# Swapping residues in a nanobody against hydantoin racemase

The surface this nanobody covers on hydantoin racemase from Oceanisphaera is mostly helical. Leucines and alanines offer nonpolar contact, while acidic side chains, an arginine and exposed backbone offer polar partners.

Target sequence: MLILEELTIKHLILINPNGNSDATAAMVEQAQNVLGPNVRVTGKTNTQAPTLLATPADMQLAEQGVLALGLQAAQALTDLEKTGAIIIAAFSDPGLLELRAQVSMPVLGIGESALLEAAALYDRFGIVTITPDADLLASFDDQTQALGLSDQYCGARVTEGDAQLLLASTELLDAALSAAIRESMMDGAQAIILGGGPLSAAAARLQSQFDVPLINPVAAAARAAFKD

Starting nanobody: DVQLQESGGGLVQAGGSLRLSCAASGSVLRFDVIGWWRQAPGKEREFVARIIFAEPKRLADSVKGRFTISIDSAENTLALQMNRLKPEDTAVYYCFAYYYGSYWGQGTQVTVSS

Residues are numbered sequentially along each chain, not by an antibody scheme. The structures and effects on binding described here are a prediction model's presumably sensible guesses, and none has been measured. Each variant is built on and compared with the working design, the best one so far.

## F53W

The binder's F53, in CDR2, rests against the target's L116 and A120. What does a tryptophan do here?

The variant is predicted to bind better and becomes the working design. W53 keeps those contacts and also reaches the target's E117 and K227, so the wider reach of its ring may account for the gain.

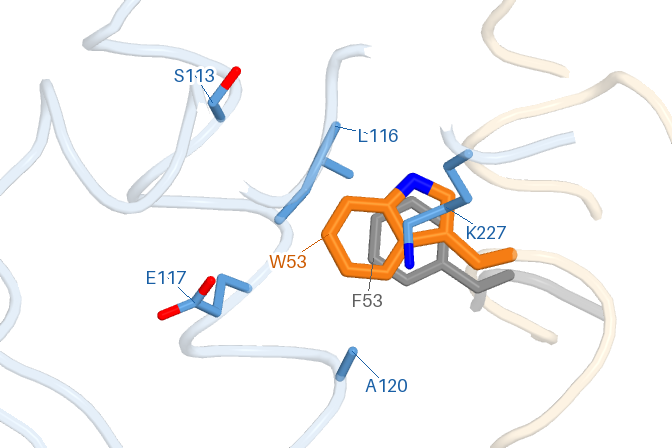
F53W beside target S113, L116, E117, A120 and K227, with the old side chain gray, the new one orange and target residues blue. Each close-up shows one of several predicted models, with close polar atoms joined by dashes; the text goes by what most predictions agree on, which may be fewer bonds.

## V28I

V28, in the binder's CDR1, has no lasting contact with the target. Does the slightly larger isoleucine make a difference?

Predicted binding is essentially unchanged, and valine stays. I28 finds no steady partner either, probably because it lies too far from the target.

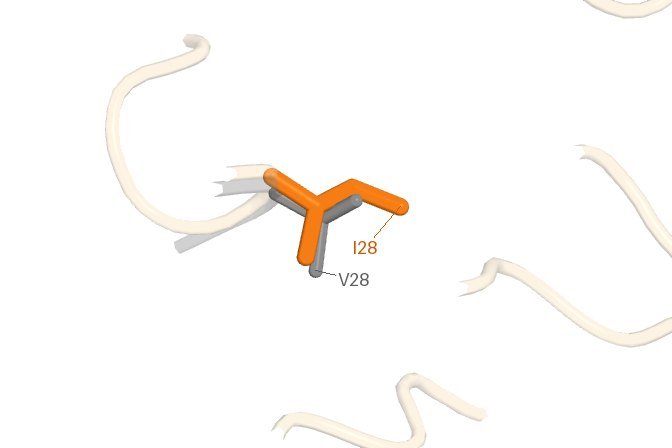
V28I, with no target residue near enough to be drawn.

## V33L/R50Y/S102V

The binder's V33 (CDR1) grazes target L116, L147 and L149. Its R50 (CDR2) forms a salt bridge with target D151, touches L149, and hydrogen-bonds to Q152 and the G148 backbone. Its S102 (CDR3) bonds to the backbone of target A146. How do leucine, tyrosine and valine fare in their places?

They bring a large predicted loss and are dropped. The model cannot place this variant reliably, so its contacts are unknown. Losing the charge at 50 or the hydroxyl at 102 could matter, but the swaps cannot be separated.

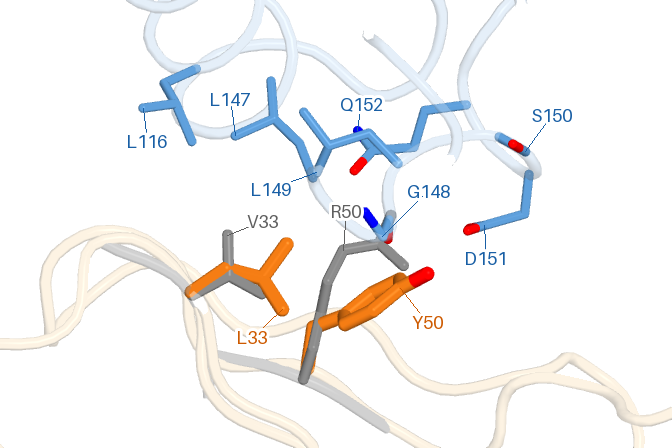
R50Y and V33L, laid onto the earlier design's pose, near target L116, L147, G148, L149, D151 and Q152.

## P56I

P56, in the binder's CDR2, sits against target A120. What follows when it becomes isoleucine?

Predicted binding is improved, and I56 joins the working design. It touches the same alanine, so the contacts do not explain the gain. Freeing the loop from proline's backbone constraint is one possibility.

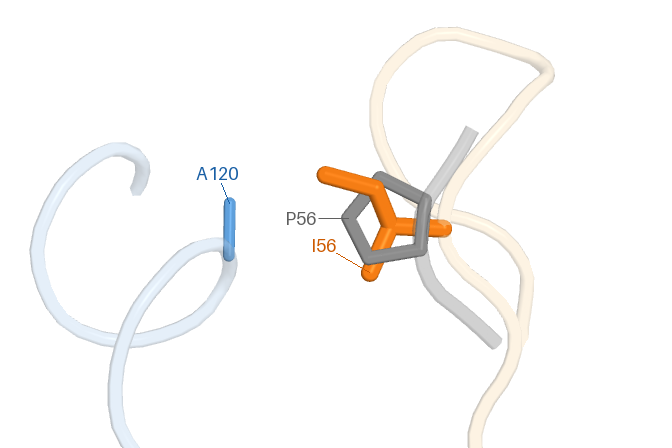
P56I next to target A120.

## R50K/Y99F/Y100R

The binder's R50 engages target G148, L149, D151 and Q152. In its CDR3, Y99 has no steady partner and Y100 lies against the target's R100. What comes of lysine, phenylalanine and arginine, respectively?

This variant is expected to be a stronger binder, and all three swaps are carried forward. K50 keeps the arginine's polar bonds but not the L149 contact, F99 still has no steady partner, and the binder's new R100 lies against the target's R100.

Elsewhere, binder R58 trades its salt bridge with target D151 for hydrogen bonds to the backbone of A119, A120 and Y122. Binder W53 loses target K227, and binder Y98 loses target A146. The resettling of R58 may help, though no single swap can be credited.

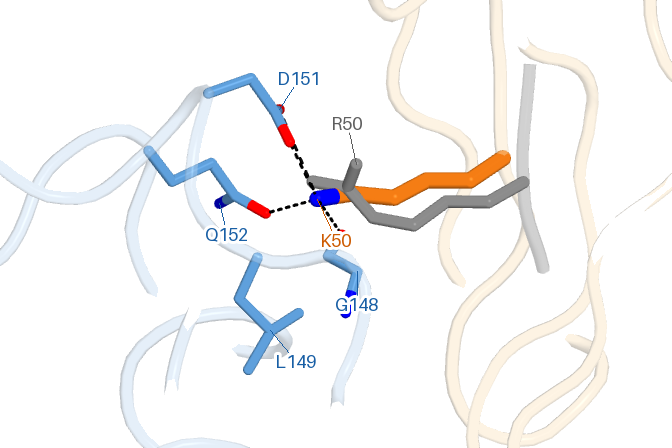
R50K among target G148, L149, D151 and Q152.

## R58K

Besides those backbone bonds, the binder's R58 (CDR2) makes a salt bridge with target D123 and touches Q152. How does lysine compare?

It is predicted to bind about as well, and arginine stays. K58 loses the bond to target A120 but keeps the rest, which suggests that either long, positive side chain can serve.

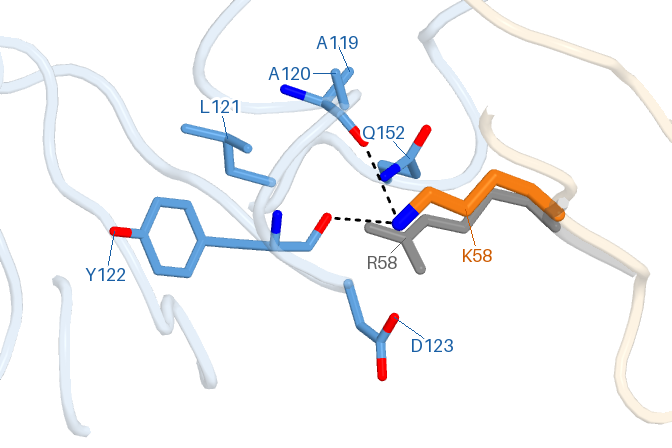
R58K with target A119, A120, L121, Y122, D123 and Q152.

## K50Q/W53V/Y98R

Binder K50 bonds to target G148, D151 and Q152, and binder W53 covers target L116, E117 and A120. Y98, in CDR3, hydrogen-bonds to target R100 and E112 and leans on L147. What if they become glutamine, valine and arginine?

Predicted binding is sharply reduced, and the swaps are discarded. No trustworthy arrangement of the complex emerges. A lost salt bridge, a smaller nonpolar surface and a new positive charge near target R100 could each contribute.

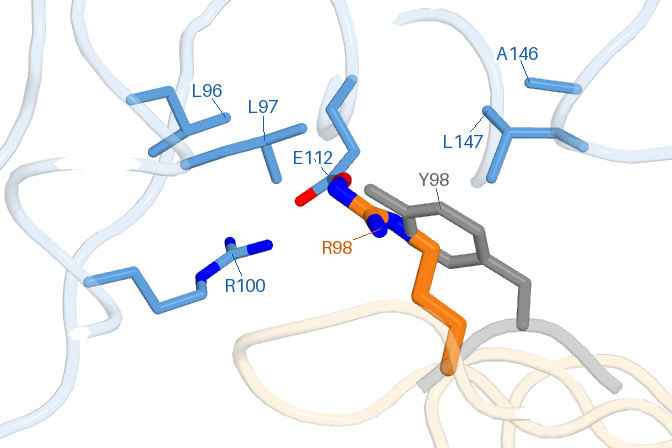
Y98R with target L96, L97, R100, E112, A146 and L147.

## W53F

Binder W53 now touches target L116, E117 and A120. What happens if it returns to phenylalanine?

There is no clear predicted change, so tryptophan remains. F53 holds target L116 and A120 and gives up E117. Tryptophan's earlier advantage seems to depend on its surroundings, perhaps on the contact with target K227 that the working design no longer makes.

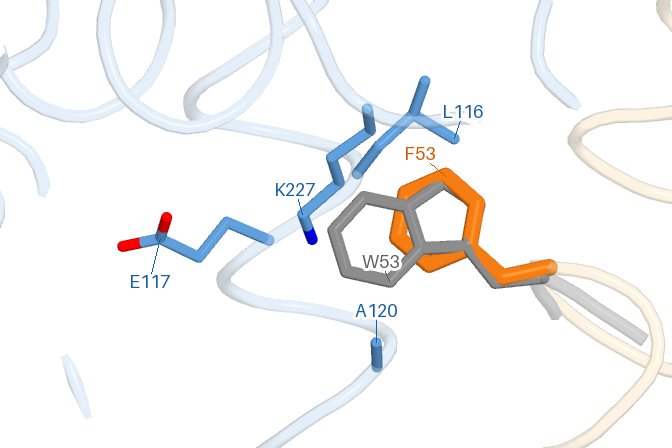
W53F beside target L116, E117, A120 and K227.

## I52V

I52, in the binder's CDR2, nestles against target A119 and A120. What is the effect of valine, one carbon smaller?

The variant is predicted to bind worse, and isoleucine is kept. V52 reaches only target A120, and binder I56 loses its own contact with that residue. Alanines project very little, so the binder probably has to supply the reach.

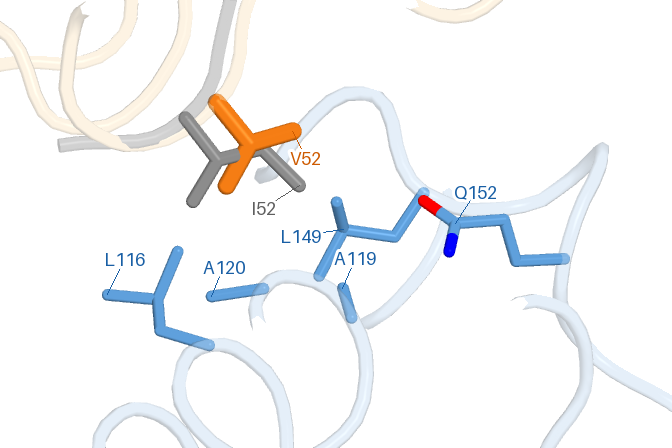
I52V near target L116, A119, A120, L149 and Q152.

## I52L/I56V/R58F

Binder I52 meets target A119 and A120, binder I56 meets A120 too, and binder R58 bonds to target D123 and the nearby backbone. How does CDR2 do with leucine, valine and phenylalanine?

The result is a predicted loss, and the working design stands. L52 keeps both alanines, V56 only brushes target A120, and F58 retains just target Q152. The missing polar bonds at 58 are a plausible cause, though the other swaps may share in it.

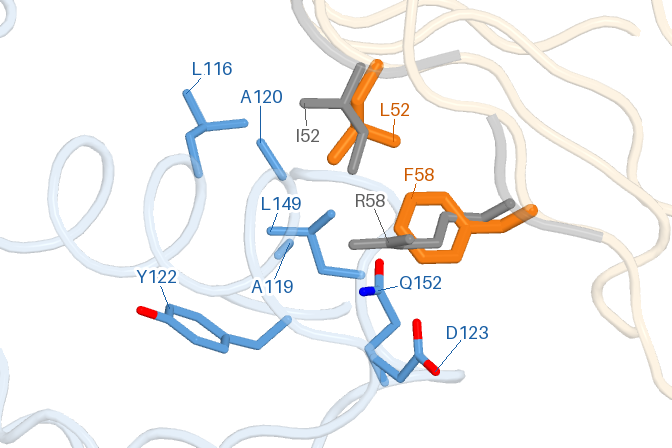
R58F and I52L with target L116, A119, A120, Y122, D123, L149 and Q152.

## I52S/R58G/S102R

Binder I52 covers target A119 and A120, binder R58 pairs with target D123 and neighboring backbone, and binder S102 bonds to the backbone of target A146. What do serine, glycine and arginine do there?

This is expected to be a far weaker binder and is set aside. Its position on the target is too uncertain for contacts to be read. Stripping both nonpolar and polar contacts from CDR2 may be responsible, as may the bulk added at 102.

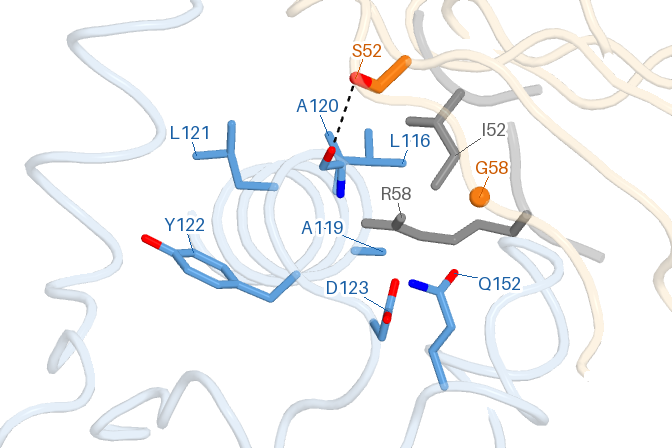
R58G and I52S near target L116, A119, A120, Y122, D123 and Q152.

## K50R/I56R/F96Y

Binder K50 bonds to target G148, D151 and Q152, and binder I56 touches target A120. F96, in CDR3, lies over target L147 and G148. Where do two arginines and a tyrosine lead?

They lead to a large predicted loss, and none is kept. R50 preserves the lysine's bonds, and R56 adds a salt bridge to target D123 and bonds to the backbone of A119, A120 and L121. Y96, however, only skims target A146 and L147.

The whole binder shifts: its D32 gains a salt bridge with target K227, while its W53 leaves target L116 and its R58 loses the bond to target A119. The new polar contacts apparently fail to make up for the disturbed fit.

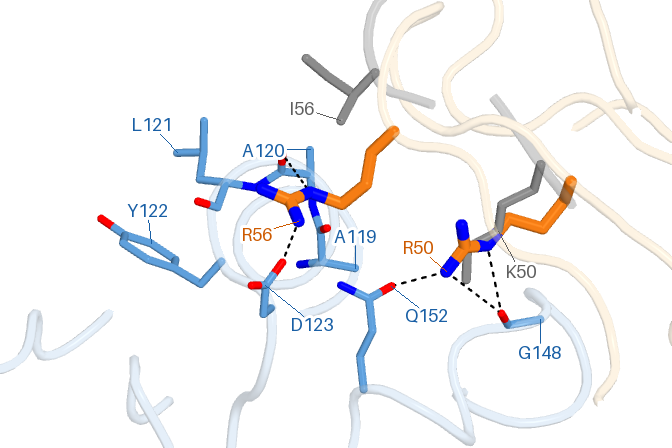
K50R and I56R with target A119, A120, L121, Y122, D123, G148 and Q152.

## I56T

Binder I56 rests on target A120. How does the smaller, polar threonine fare?

Predicted binding is about level, so isoleucine stays. T56 still touches target A120 and hydrogen-bonds to its backbone, while binder W53 regains target K227. Position 56 therefore does not seem to need a strongly nonpolar side chain.

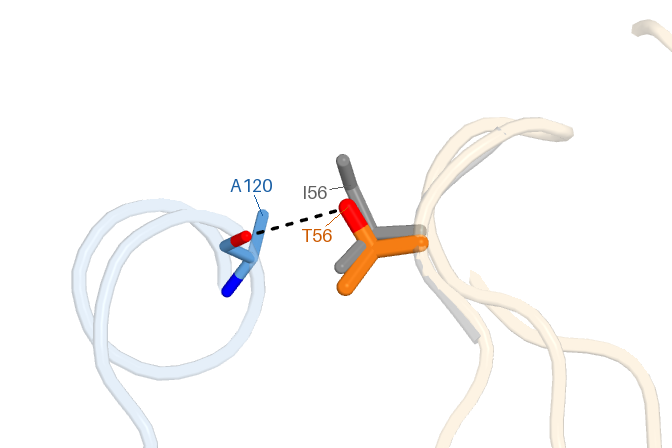
I56T beside target A120.

## F96Y

The ring of binder F96 contacts target L147 and G148. What does adding a hydroxyl do on its own?

Predicted binding is reduced, and phenylalanine is retained. Y96 keeps both contacts and adds a hydrogen bond to the backbone of target A146, so the contacts leave the loss unexplained. Taking the hydroxyl out of water may cost more than the bond returns.

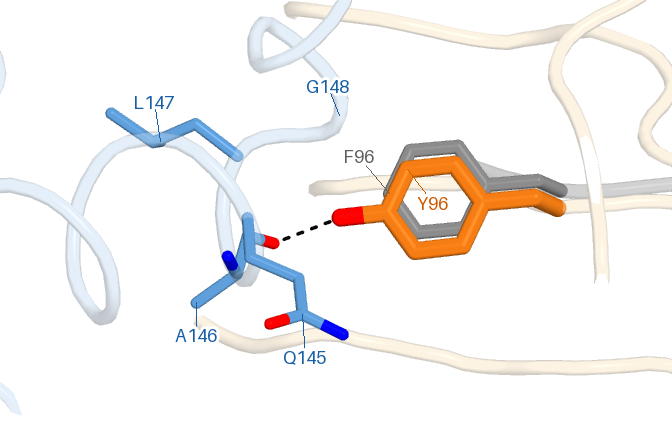
F96Y against target Q145, A146, L147 and G148.

## D32I/K50H/I56M

Binder D32 (CDR1) touches target L116, binder K50 bonds to target G148, D151 and Q152, and binder I56 touches target A120. What happens with isoleucine, histidine and methionine?

The variant is expected to be a weaker binder and is not adopted. I32 and M56 keep the same partners, but H50 makes only glancing contact with target G148, L149 and Q152. Binder R58 leaves its backbone partners and bonds to target D151 and Q152. Histidine, shorter and mostly neutral, is probably a poor substitute for lysine, although it is not tested alone.

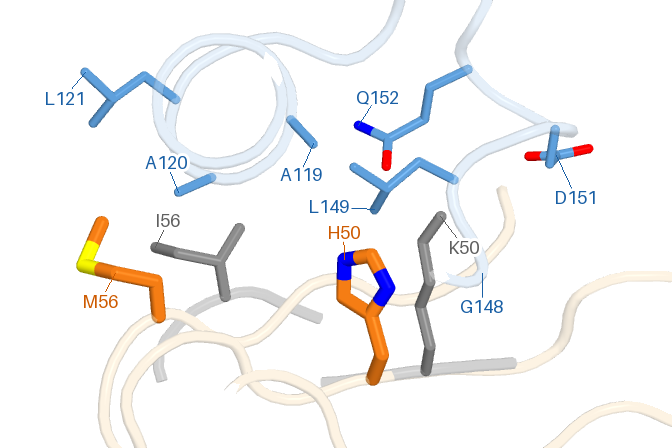
K50H and I56M with target A119, A120, L121, G148, L149, D151 and Q152.

## Y98E

Binder Y98 hydrogen-bonds to target R100 and E112 and lies against L147. How does glutamate suit these neighbors?

It is predicted to bind worse, so tyrosine stays. E98 still touches target L147, but it loses the hydrogen bonds and puts a negative charge near target E112. The binder's R100 also comes close to the target's R100. Repulsion between like charges probably adds to the cost of the lost bonds.

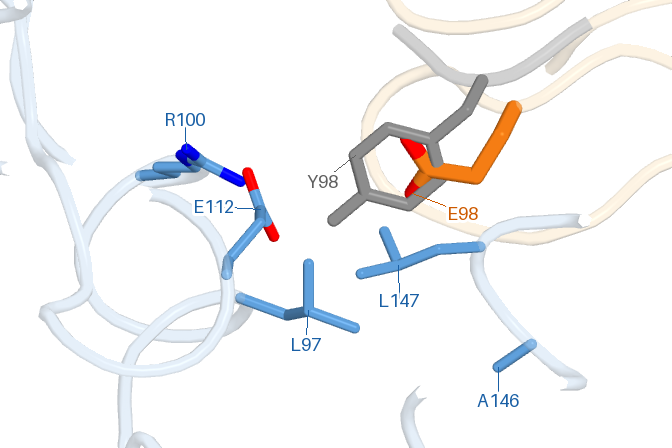
Y98E among target L97, R100, E112, A146 and L147.

## R58I/Y98D/S102A

Binder R58 bonds to target D123 and nearby backbone, binder Y98 to target R100 and E112, and binder S102 to the backbone of target A146. What results from isoleucine, aspartate and alanine?

Predicted binding is greatly reduced, and the working design is kept. The model settles on no dependable placement. Removing hydrogen-bonding groups across the interface, while putting an acid near target E112, is a likely reason.

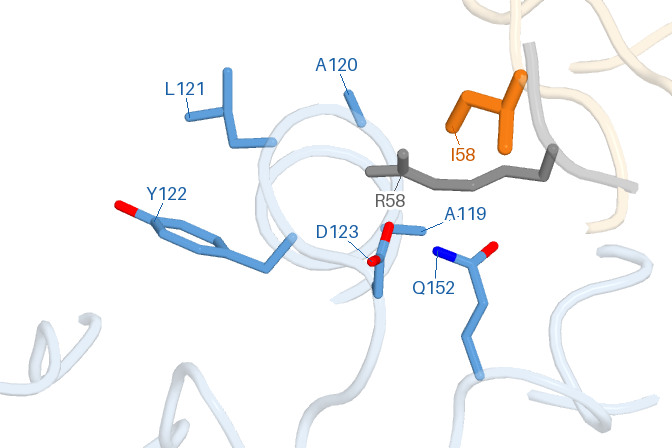
R58I near target A119, A120, L121, Y122, D123 and Q152.

## The design with R50K/F53W/P56I/Y99F/Y100R

The best design overall carries these five swaps. It is predicted to bind far better than the starting nanobody, and its interface is modelled with confidence.

Final sequence: DVQLQESGGGLVQAGGSLRLSCAASGSVLRFDVIGWWRQAPGKEREFVAKIIWAEIKRLADSVKGRFTISIDSAENTLALQMNRLKPEDTAVYYCFAYFRGSYWGQGTQVTVSS

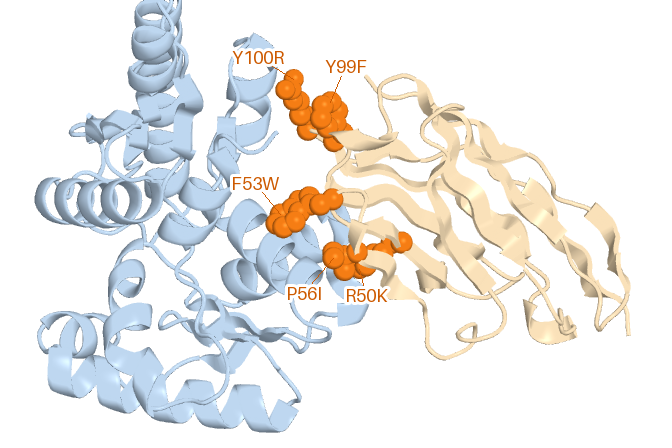
The final complex, with the target pale blue, the binder pale orange and the side chains that differ from the start as orange spheres.

## What does this target want from a binder?

The predictions favor long, positive side chains at binder positions 50 and 58, facing target D151 and D123 and bonding to nearby backbone. The best design has lysine at 50, while arginine and lysine do about equally well at 58.

They also favor nonpolar cover over the target's L116, A119 and A120, with isoleucine rather than valine at binder position 52 and tryptophan or phenylalanine at 53. At 56, isoleucine improves on proline in the model, and threonine does about as well as isoleucine.

In CDR3, the preference is for phenylalanine at 96 over target L147 and G148, and tyrosine at 98 by target R100 and E112. The best design also keeps the bond from its S102 to the target's A146 backbone, and framework contacts from its W37 and F47 to target G148 and D151, though none of these is tested alone.

The predictions argue against shortening binder residue 52, adding a hydroxyl at 96 or placing an acid at 98. Every variant that removes the positive charge at 50 or 58 is also predicted to bind worse, though always in company with other swaps. An extra hydrogen bond or salt bridge is not in itself a reason to expect a gain.